Student: The target is a macro domain-containing protein from Ciona savignyi.

Target sequence: AVLNVYKDDITEHVCDAILNASNPELNLLPGGVSGSIQTKGGKSIQKEMHEITSKQGNLFAGDAVSTLSGSLHNCQVIIHAVGPRWHENSHSQNCKYLQSCISSAMEEAEKRKLSSVAIPAISCGVFGGQPGTCVPLIVETVLDYFKQHRGSSIVQV

Starting minibinder: SIFIIIDIYYDDKIIFSFEPSDDKTIEVSFKINGKDIKIIQDKDGKLYLYVDGKLVADDDGSVDIDN

Here is the predicted structure of the unmutated complex.
């Protein structure tokens, strides 16, 4: 395996899916990945997100759903993952919610038979998580997903 | 927006990212295939990549993590 580390714009990086750091209401807001999706992706993404909440209600921390990518040309799917707000729960529960939303996102990618996924630091920034906590949990959750789902169509980490 | 991107080419491609900081150090550490990976962004925005405690790249870098 090869590890590459560099700086780039995730909304310009070519892959099958990009994760959005979403709230439970599935509302695109300014800032971060969500703001870039809102600016570059057009109105169809939010419309599809609204259809989901109209049908099933708000999501919860630990959930993920997917939409098409609208006018984002670098990917075909956006996976809206709802991470915890770190001030709302215990540290242990926040870790479990973060792991859950990442596992749910990988399941969405598998249902759509995707071969690559771009994952931002879910729950960081305004959600209060720290990269030193969240990034290792995200990486480890993806690796554990592949150990448990051998023969999956999703790219093995 | 510019993110710090971590590409992992296991058999196919997984991409992780996080927002940089302009005025403080960010350190993330995790384990891949039994190797300890550490990525540091210093306050000037420079990236450092460590594998098993050894600096293998500064700024951008690539490393084979099977060896």
């Amino acid at each position: 395996a090869v590890l590459n580390v560099y700086k780039d714009d995730i909304t310009e990086h070519v892959c099958d899916a990009i994760l959005n750091a979403s709230n439970p209401e599935l509302n695109l807001l300014p800032g971060g990945v969500s703001g870039s999706i809102q600016t570059k992706g057009g109105k169809s993404i939010q419309k599809e997100m609204h259809e989901i909440t109209s049908k099933q209600g708000n999501l919860f921390a630990g959930d993920a759903v997917s939409t098409l990518s609208g006018s984002l040309h670098n990917c075909q799917v956006i996976i809206h993952a709802v991470g915890p707000r770190w001030h709302e729960n215990s540290h242990s529960q926040n870790c479990k919610y973060l792991q859950s939303c990442i596992s749910s996102a990988m399941e969405e990618a598998e249902k759509r038979k995707l071969s690559s996924v771009a994952i931002p630091a879910i729950s960081c920034g305004v959600f209060g998580g720290q990269p030193g906590t969240c990034v290792p949990l995200i990486v480890e959750t993806v690796l554990d997903y592949f150990k448990q789902h051998r023969g999956s169509s999703i790219v093995q980490v | 927006s510019i993110f710090i991107i971590i590409d992992i080419y296991y058999d196919d491609k997984i991409i992780f990212s996080f927002e940089p900081s302009d005025d403080k150090t960010i350190e993330v550490s995790f384990k891949i295939n039994g190797k300890d990976i550490k990525i540091i962004q210093d306050k000037d925005g420079k990236l450092y990549l460590y594998v098993d405690g050894k600096l293998v790249a500064d700024d951008d870098g690539s490393v084979d993590i099977d060896n």

All structures and binding effects discussed here are computed, not measured.

What does I15T do? The binder's Ile15, in strand 2, rests against target His13 and Ala118 and pairs its backbone with Val117 and Ile119.

Tutor: Predicted binding is much stronger. Thr15 keeps those contacts and adds a hydrogen bond to His13. Threonine probably suits this spot because it branches like isoleucine, which strands favor, while offering histidine a hydroxyl. This becomes the running best.

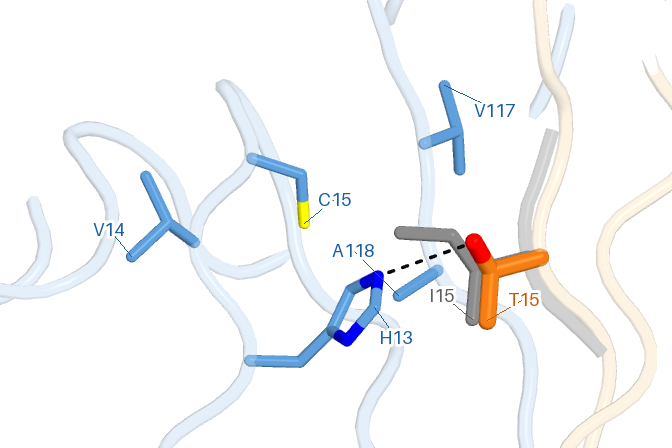
I15T near target His13, Val117 and Ala118, with the old side chain gray, the new one orange and target residues blue. Here and below, any dashes link polar atoms that lie close in one sampled model; a bond that most other predictions lack is treated as absent in the text.

Student: What about D7N with D60F? Binder Asp7, in strand 1, pairs with target Asn4 and both touches and hydrogen-bonds to Tyr6. Loop residue Asp60 also touches Tyr6.

Tutor: The calculation disfavors the pair. Asn7 keeps the hydrogen bonds but leans on Asn4 instead of Tyr6, while Phe60 still meets Tyr6. Either mutation could be responsible.

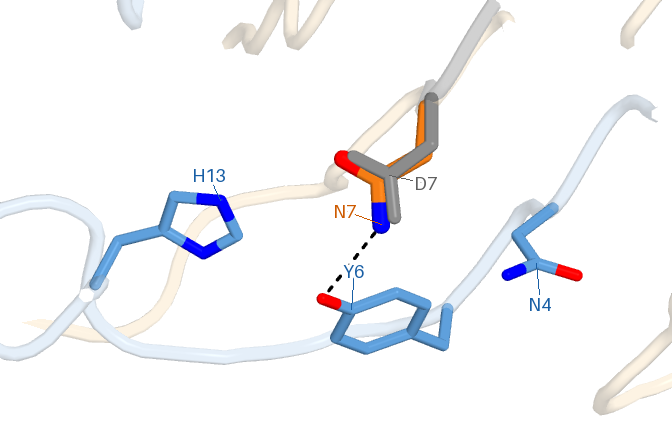
D7N beside target Asn4, Tyr6 and His13.

Student: And E19V? Binder Glu19, in strand 2, only grazes target Gly32.

Tutor: It is expected to hurt. Val19 pairs with target Ile119 and Ala121, originally the partners of binder Ser17, while binder Phe18 and Ile26 lose Pro131. The strand seems to slide, perhaps leaving its other side chains poorly matched.

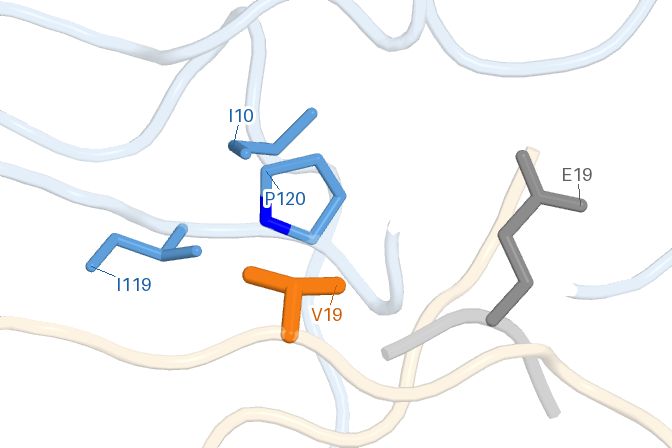
E19V with target Ile10, Ile119 and Pro120.

Student: How does D60S fare, at the binder aspartate touching target Tyr6?

Tutor: It is predicted to improve binding and joins the running best. Ser60 still touches Tyr6, and binder Lys13 and Ile14 gain contacts with Val117. A small, neutral side chain may sit more comfortably beside the ring.

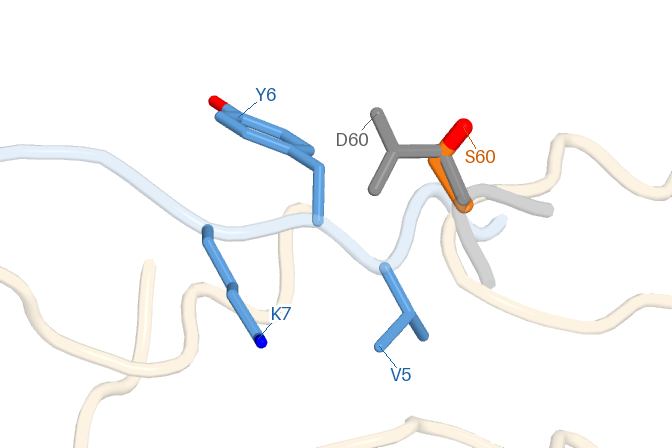
D60S beside target Val5, Tyr6 and Lys7.

Student: What happens with I14K? Binder Ile14, in strand 2, lies against target Val117, Val142 and Phe146.

Tutor: Predicted binding is far weaker, and no reliable bound arrangement emerges. With the strand aligned as it is, lysine would presumably push a charge into a hydrophobic patch.

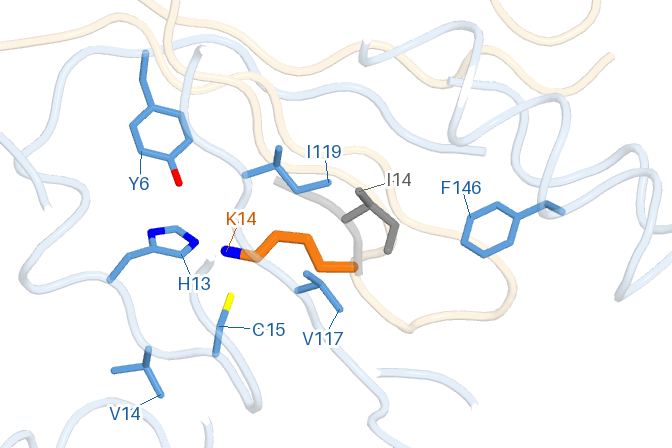
I14K with target His13, Val117 and Phe146.

Student: And D12N with N33S? Both are in binder loops, where Asp12 touches target Ser115 and Asn33 brushes Ala1 and Gln156.

Tutor: The calculation favors this variant, so both carry forward. Asn12 now meets Gln156, Ser33 has no lasting target contact, and binder Ile26 regains Pro131. Other contacts, with Val117, disappear, so the reason is unclear and neither mutation can take the credit alone.

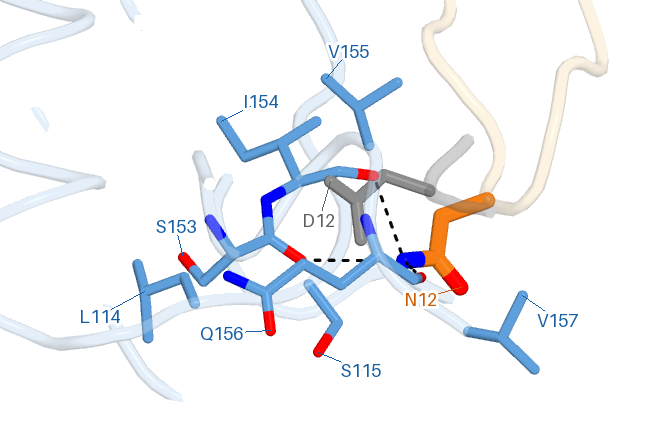
D12N near target Ser115, Val155 and Gln156.

Student: What about G61T? Binder Gly61, in strand 7, pairs its backbone with target Val5.

Tutor: That is predicted to impair binding. Thr61 loses the pairing and only skims target Leu3, Asn4 and Val5, while binder Val63 no longer rests on Leu3. There may be too little room for a branched side chain.

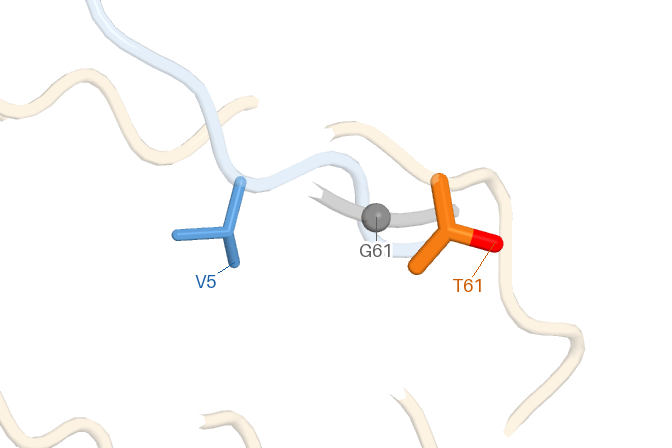
G61T beside target Val5.

Student: What does E19V do in the current running best, where binder Glu19 still grazes target Gly32?

Tutor: Here it is expected to hurt badly. Val19 finds no stable partner, and binder Ile2, Ile5 and Lys13 lose contact with target Asp8, Ile10 and His13, respectively. The local contacts don't explain so large an effect.

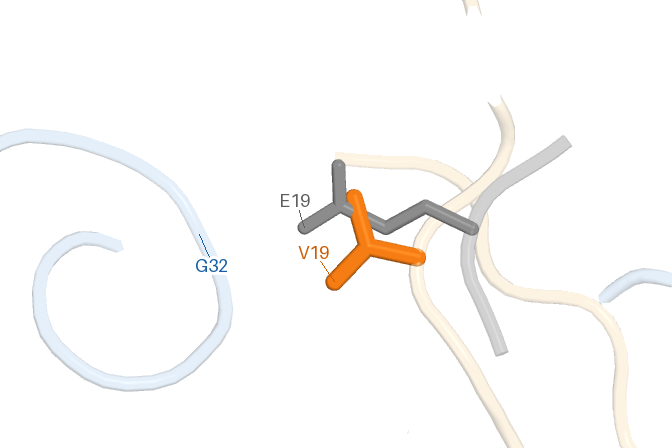
E19V near target Gly32.

Student: How about I4V with D7L, both in binder strand 1? Ile4 lightly touches target Val5 and Tyr6, and Asp7 hydrogen-bonds to Asn4 and Tyr6.

Tutor: The calculation strongly disfavors them and settles on no dependable complex. Leucine cannot make the side-chain hydrogen bond to Tyr6, a plausible cost, though I4V may contribute.

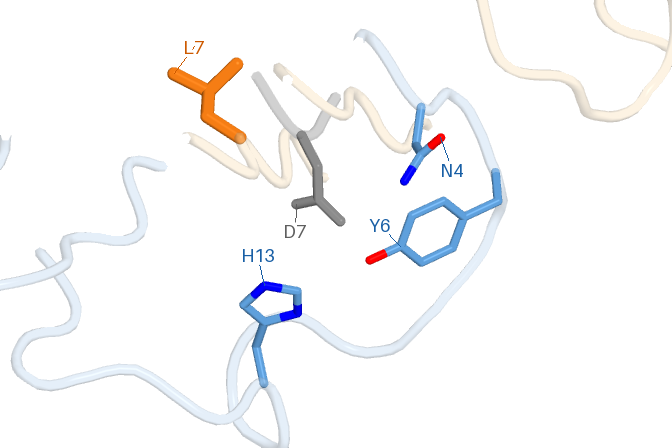
D7L with target Asn4, Tyr6 and His13.

Student: And S60M, where the binder's serine touches target Tyr6?

Tutor: Predicted binding is weaker. Met60 still contacts Tyr6, but binder Ile14 loses Val142. Aspartate, phenylalanine, serine and methionine all reach that ring, so extra bulk apparently offers no advantage.

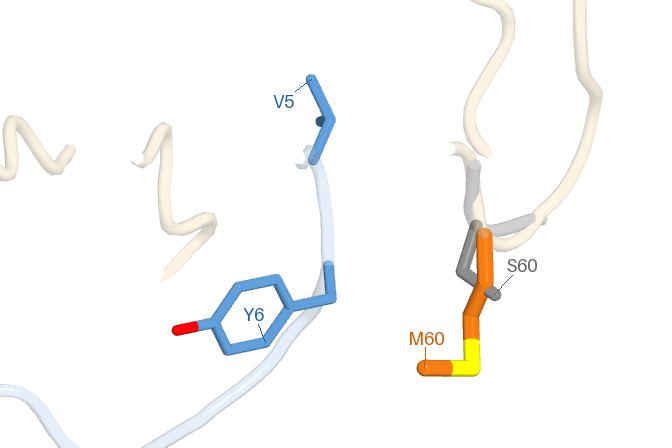
S60M beside target Val5 and Tyr6.

Student: What about F3Q, F18I and E27H together? Binder Phe3 pairs with target Asp8 and covers Ile10 and Val33, Phe18 rests on Pro131 and Val135, and Glu27 scarcely reaches Gly132.

Tutor: They are predicted to impair binding greatly. Gln3 keeps Asp8 and Ile10, even hydrogen-bonding to the Ile10 backbone, but loses Val33. Ile18 and His27 keep their predecessors' contacts, while binder Ile26 leaves Pro131. Lost hydrophobic cover could be the cause, but no mutation is isolated.

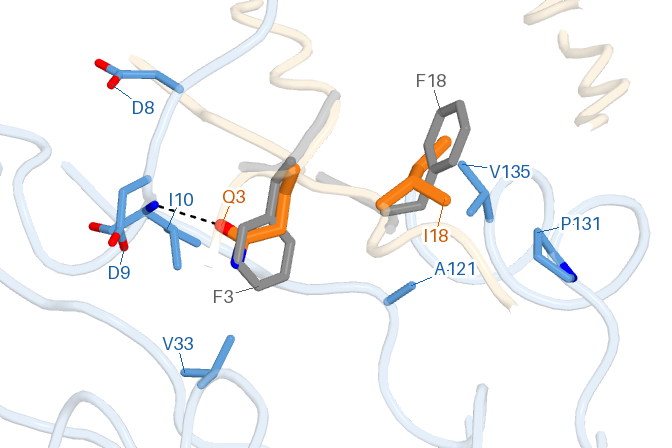
F3Q and F18I with target Ile10, Val33, Pro131 and Val135.

Student: What does D7N do alone? Binder Asp7 still pairs with target Asn4, and rests on and hydrogen-bonds to Tyr6.

Tutor: Predicted binding is much weaker. Asn7 keeps those hydrogen bonds and adds one to Asn4, but stops packing against Tyr6, while binder Ser62 loses its bond to Asn4. Every variant replacing Asp7 has fared worse, suggesting that its charge or precise fit matters.

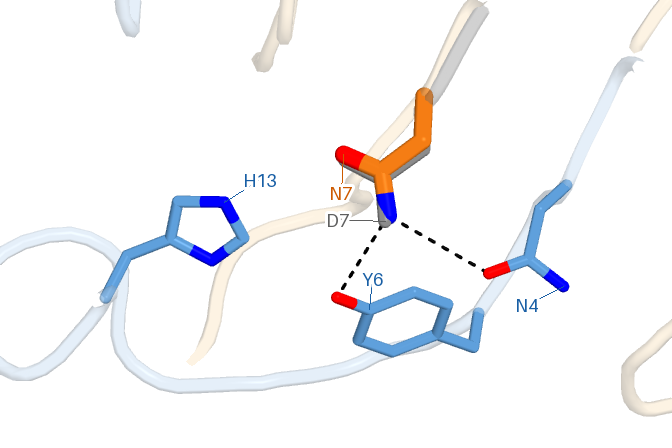
D7N near target Asn4, Tyr6 and His13.

Student: And I8K, F16Y and K31R? Binder Ile8 skims target Val2, Leu3 and Val139. Phe16 nestles among Ile119, Ile138, Val139 and Val142, and Lys31 grazes Leu143.

Tutor: This combination is expected to hurt severely, and no trustworthy placement is found. Lys8 and Tyr16 would both bring polar groups to greasy surfaces, a possible explanation, though the effects cannot be separated.

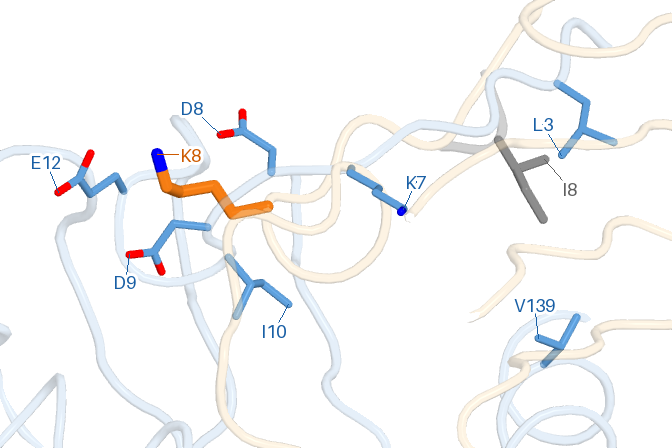
I8K with target Leu3, Lys7 and Val139.

Student: What about F16A, I39V and V63L? Binder Phe16 fills that same hydrophobic site, Ile39 touches target Val5, and Val63 pairs with and rests on Leu3.

Tutor: The calculation heavily disfavors them, leaving the bound arrangement uncertain. Alanine and valine shrink side chains facing the target and may leave gaps, while leucine changes the shape beside Leu3. Any of them could matter.

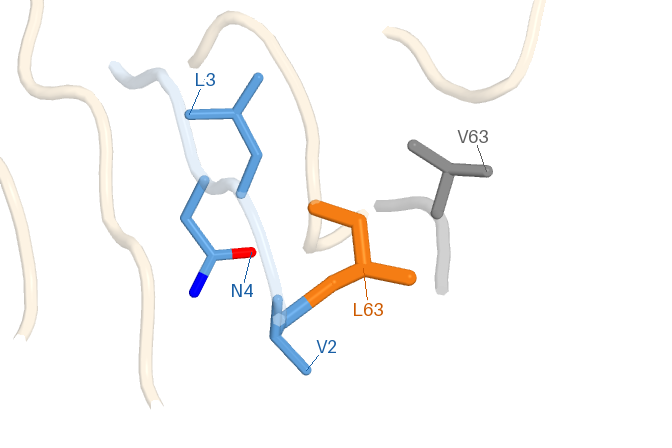
V63L beside target Val2, Leu3 and Asn4.

Student: How do I14K, F18I and E19V behave together in binder strand 2? Ile14 touches target Val142, Phe18 rests on Pro131 and Val135, and Glu19 grazes Gly32.

Tutor: Predicted binding is stronger, making this the running best, although each mutation appeared earlier in a disfavored variant. The strand shifts along the target by two residues. Val19 pairs with target Ile119 and Ala121, Ile18 meets Val139, and binder Phe16 occupies the Val117, Val142 and Phe146 patch once covered by Ile14. Lys14 now hydrogen-bonds to target His13 and the Val14 backbone. The mutations probably suit this new alignment jointly, with the lysine escaping burial.

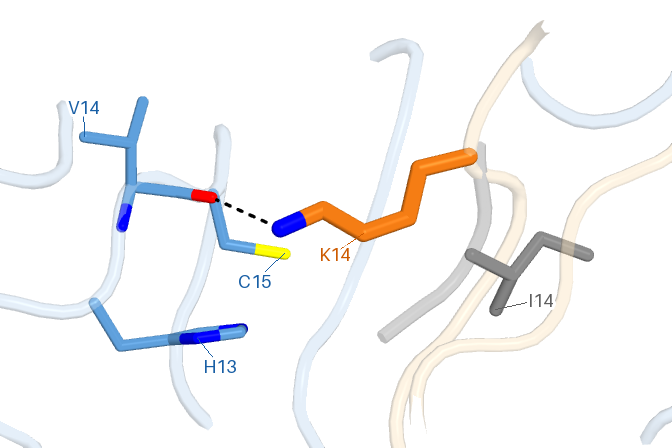
I14K with target His13, Val14 and Cys15.

Student: And Y9E? Binder Tyr9, in strand 1, pairs with target Val2 and lies against its side chain.

Tutor: It is predicted to impair binding sharply. Glu9 keeps the backbone pairing but loses the packing, and binder Ile5 and Ile6 lose His13 and Val5, respectively. A carboxylate is probably a poor substitute for an aromatic ring over valine.

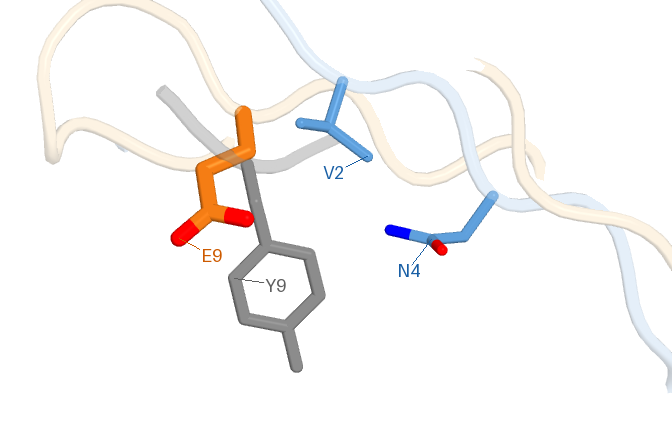
Y9E beside target Val2 and Asn4.

Student: Which design is best overall?

Tutor: The one carrying D12N, I14K, I15T, F18I, E19V, N33S and D60S. Its interface is confidently modelled, and its predicted binding is far stronger than the starting design's.

Final sequence: SIFIIIDIYYDNKKTFSIVPSDDKTIEVSFKISGKDIKIIQDKDGKLYLYVDGKLVADDSGSVDIDN

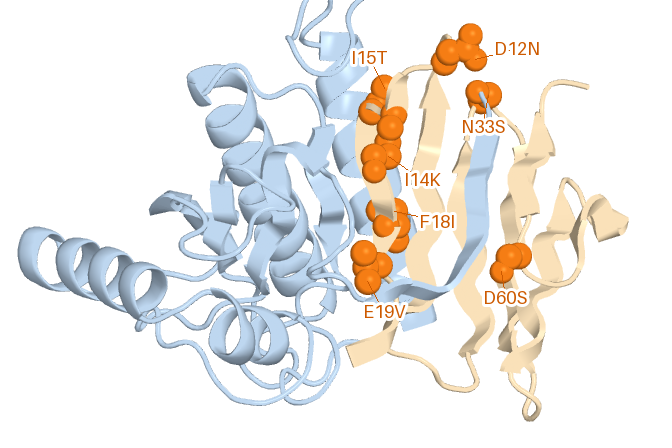
The final complex, with the target pale blue, the binder pale orange and side chains that differ from the start as orange spheres.

Student: What does this target want from a binder?

Tutor: The predictions favor strands that pair with its backbone: binder strands 1 and 7 along target Ala1 to Asp8, and strand 2 along Val117 to Ala121. They favor binder Phe3 over target Ile10 and Val33, Tyr9 over Val2, Asp7 at Tyr6, and small residues at binder positions 60 and 61.

In the shifted strand 2, they favor hydrophobic Phe16, Ile18 and Val19 against the target surface formed by Val117, Ile119, Val139, Val142 and Phe146, with polar Lys14 and Ser17 reaching His13. Binder Ile26, Val28, Phe30 and Ile32 extend the nonpolar cover along the target helix from Pro131 to Leu143.

The predictions argue against burying charges, giving up aromatic packing, replacing Asp7 or crowding Gly61. They also caution against judging strand 2 mutations singly, since the side chain each position needs depends on how that strand lines up with the target.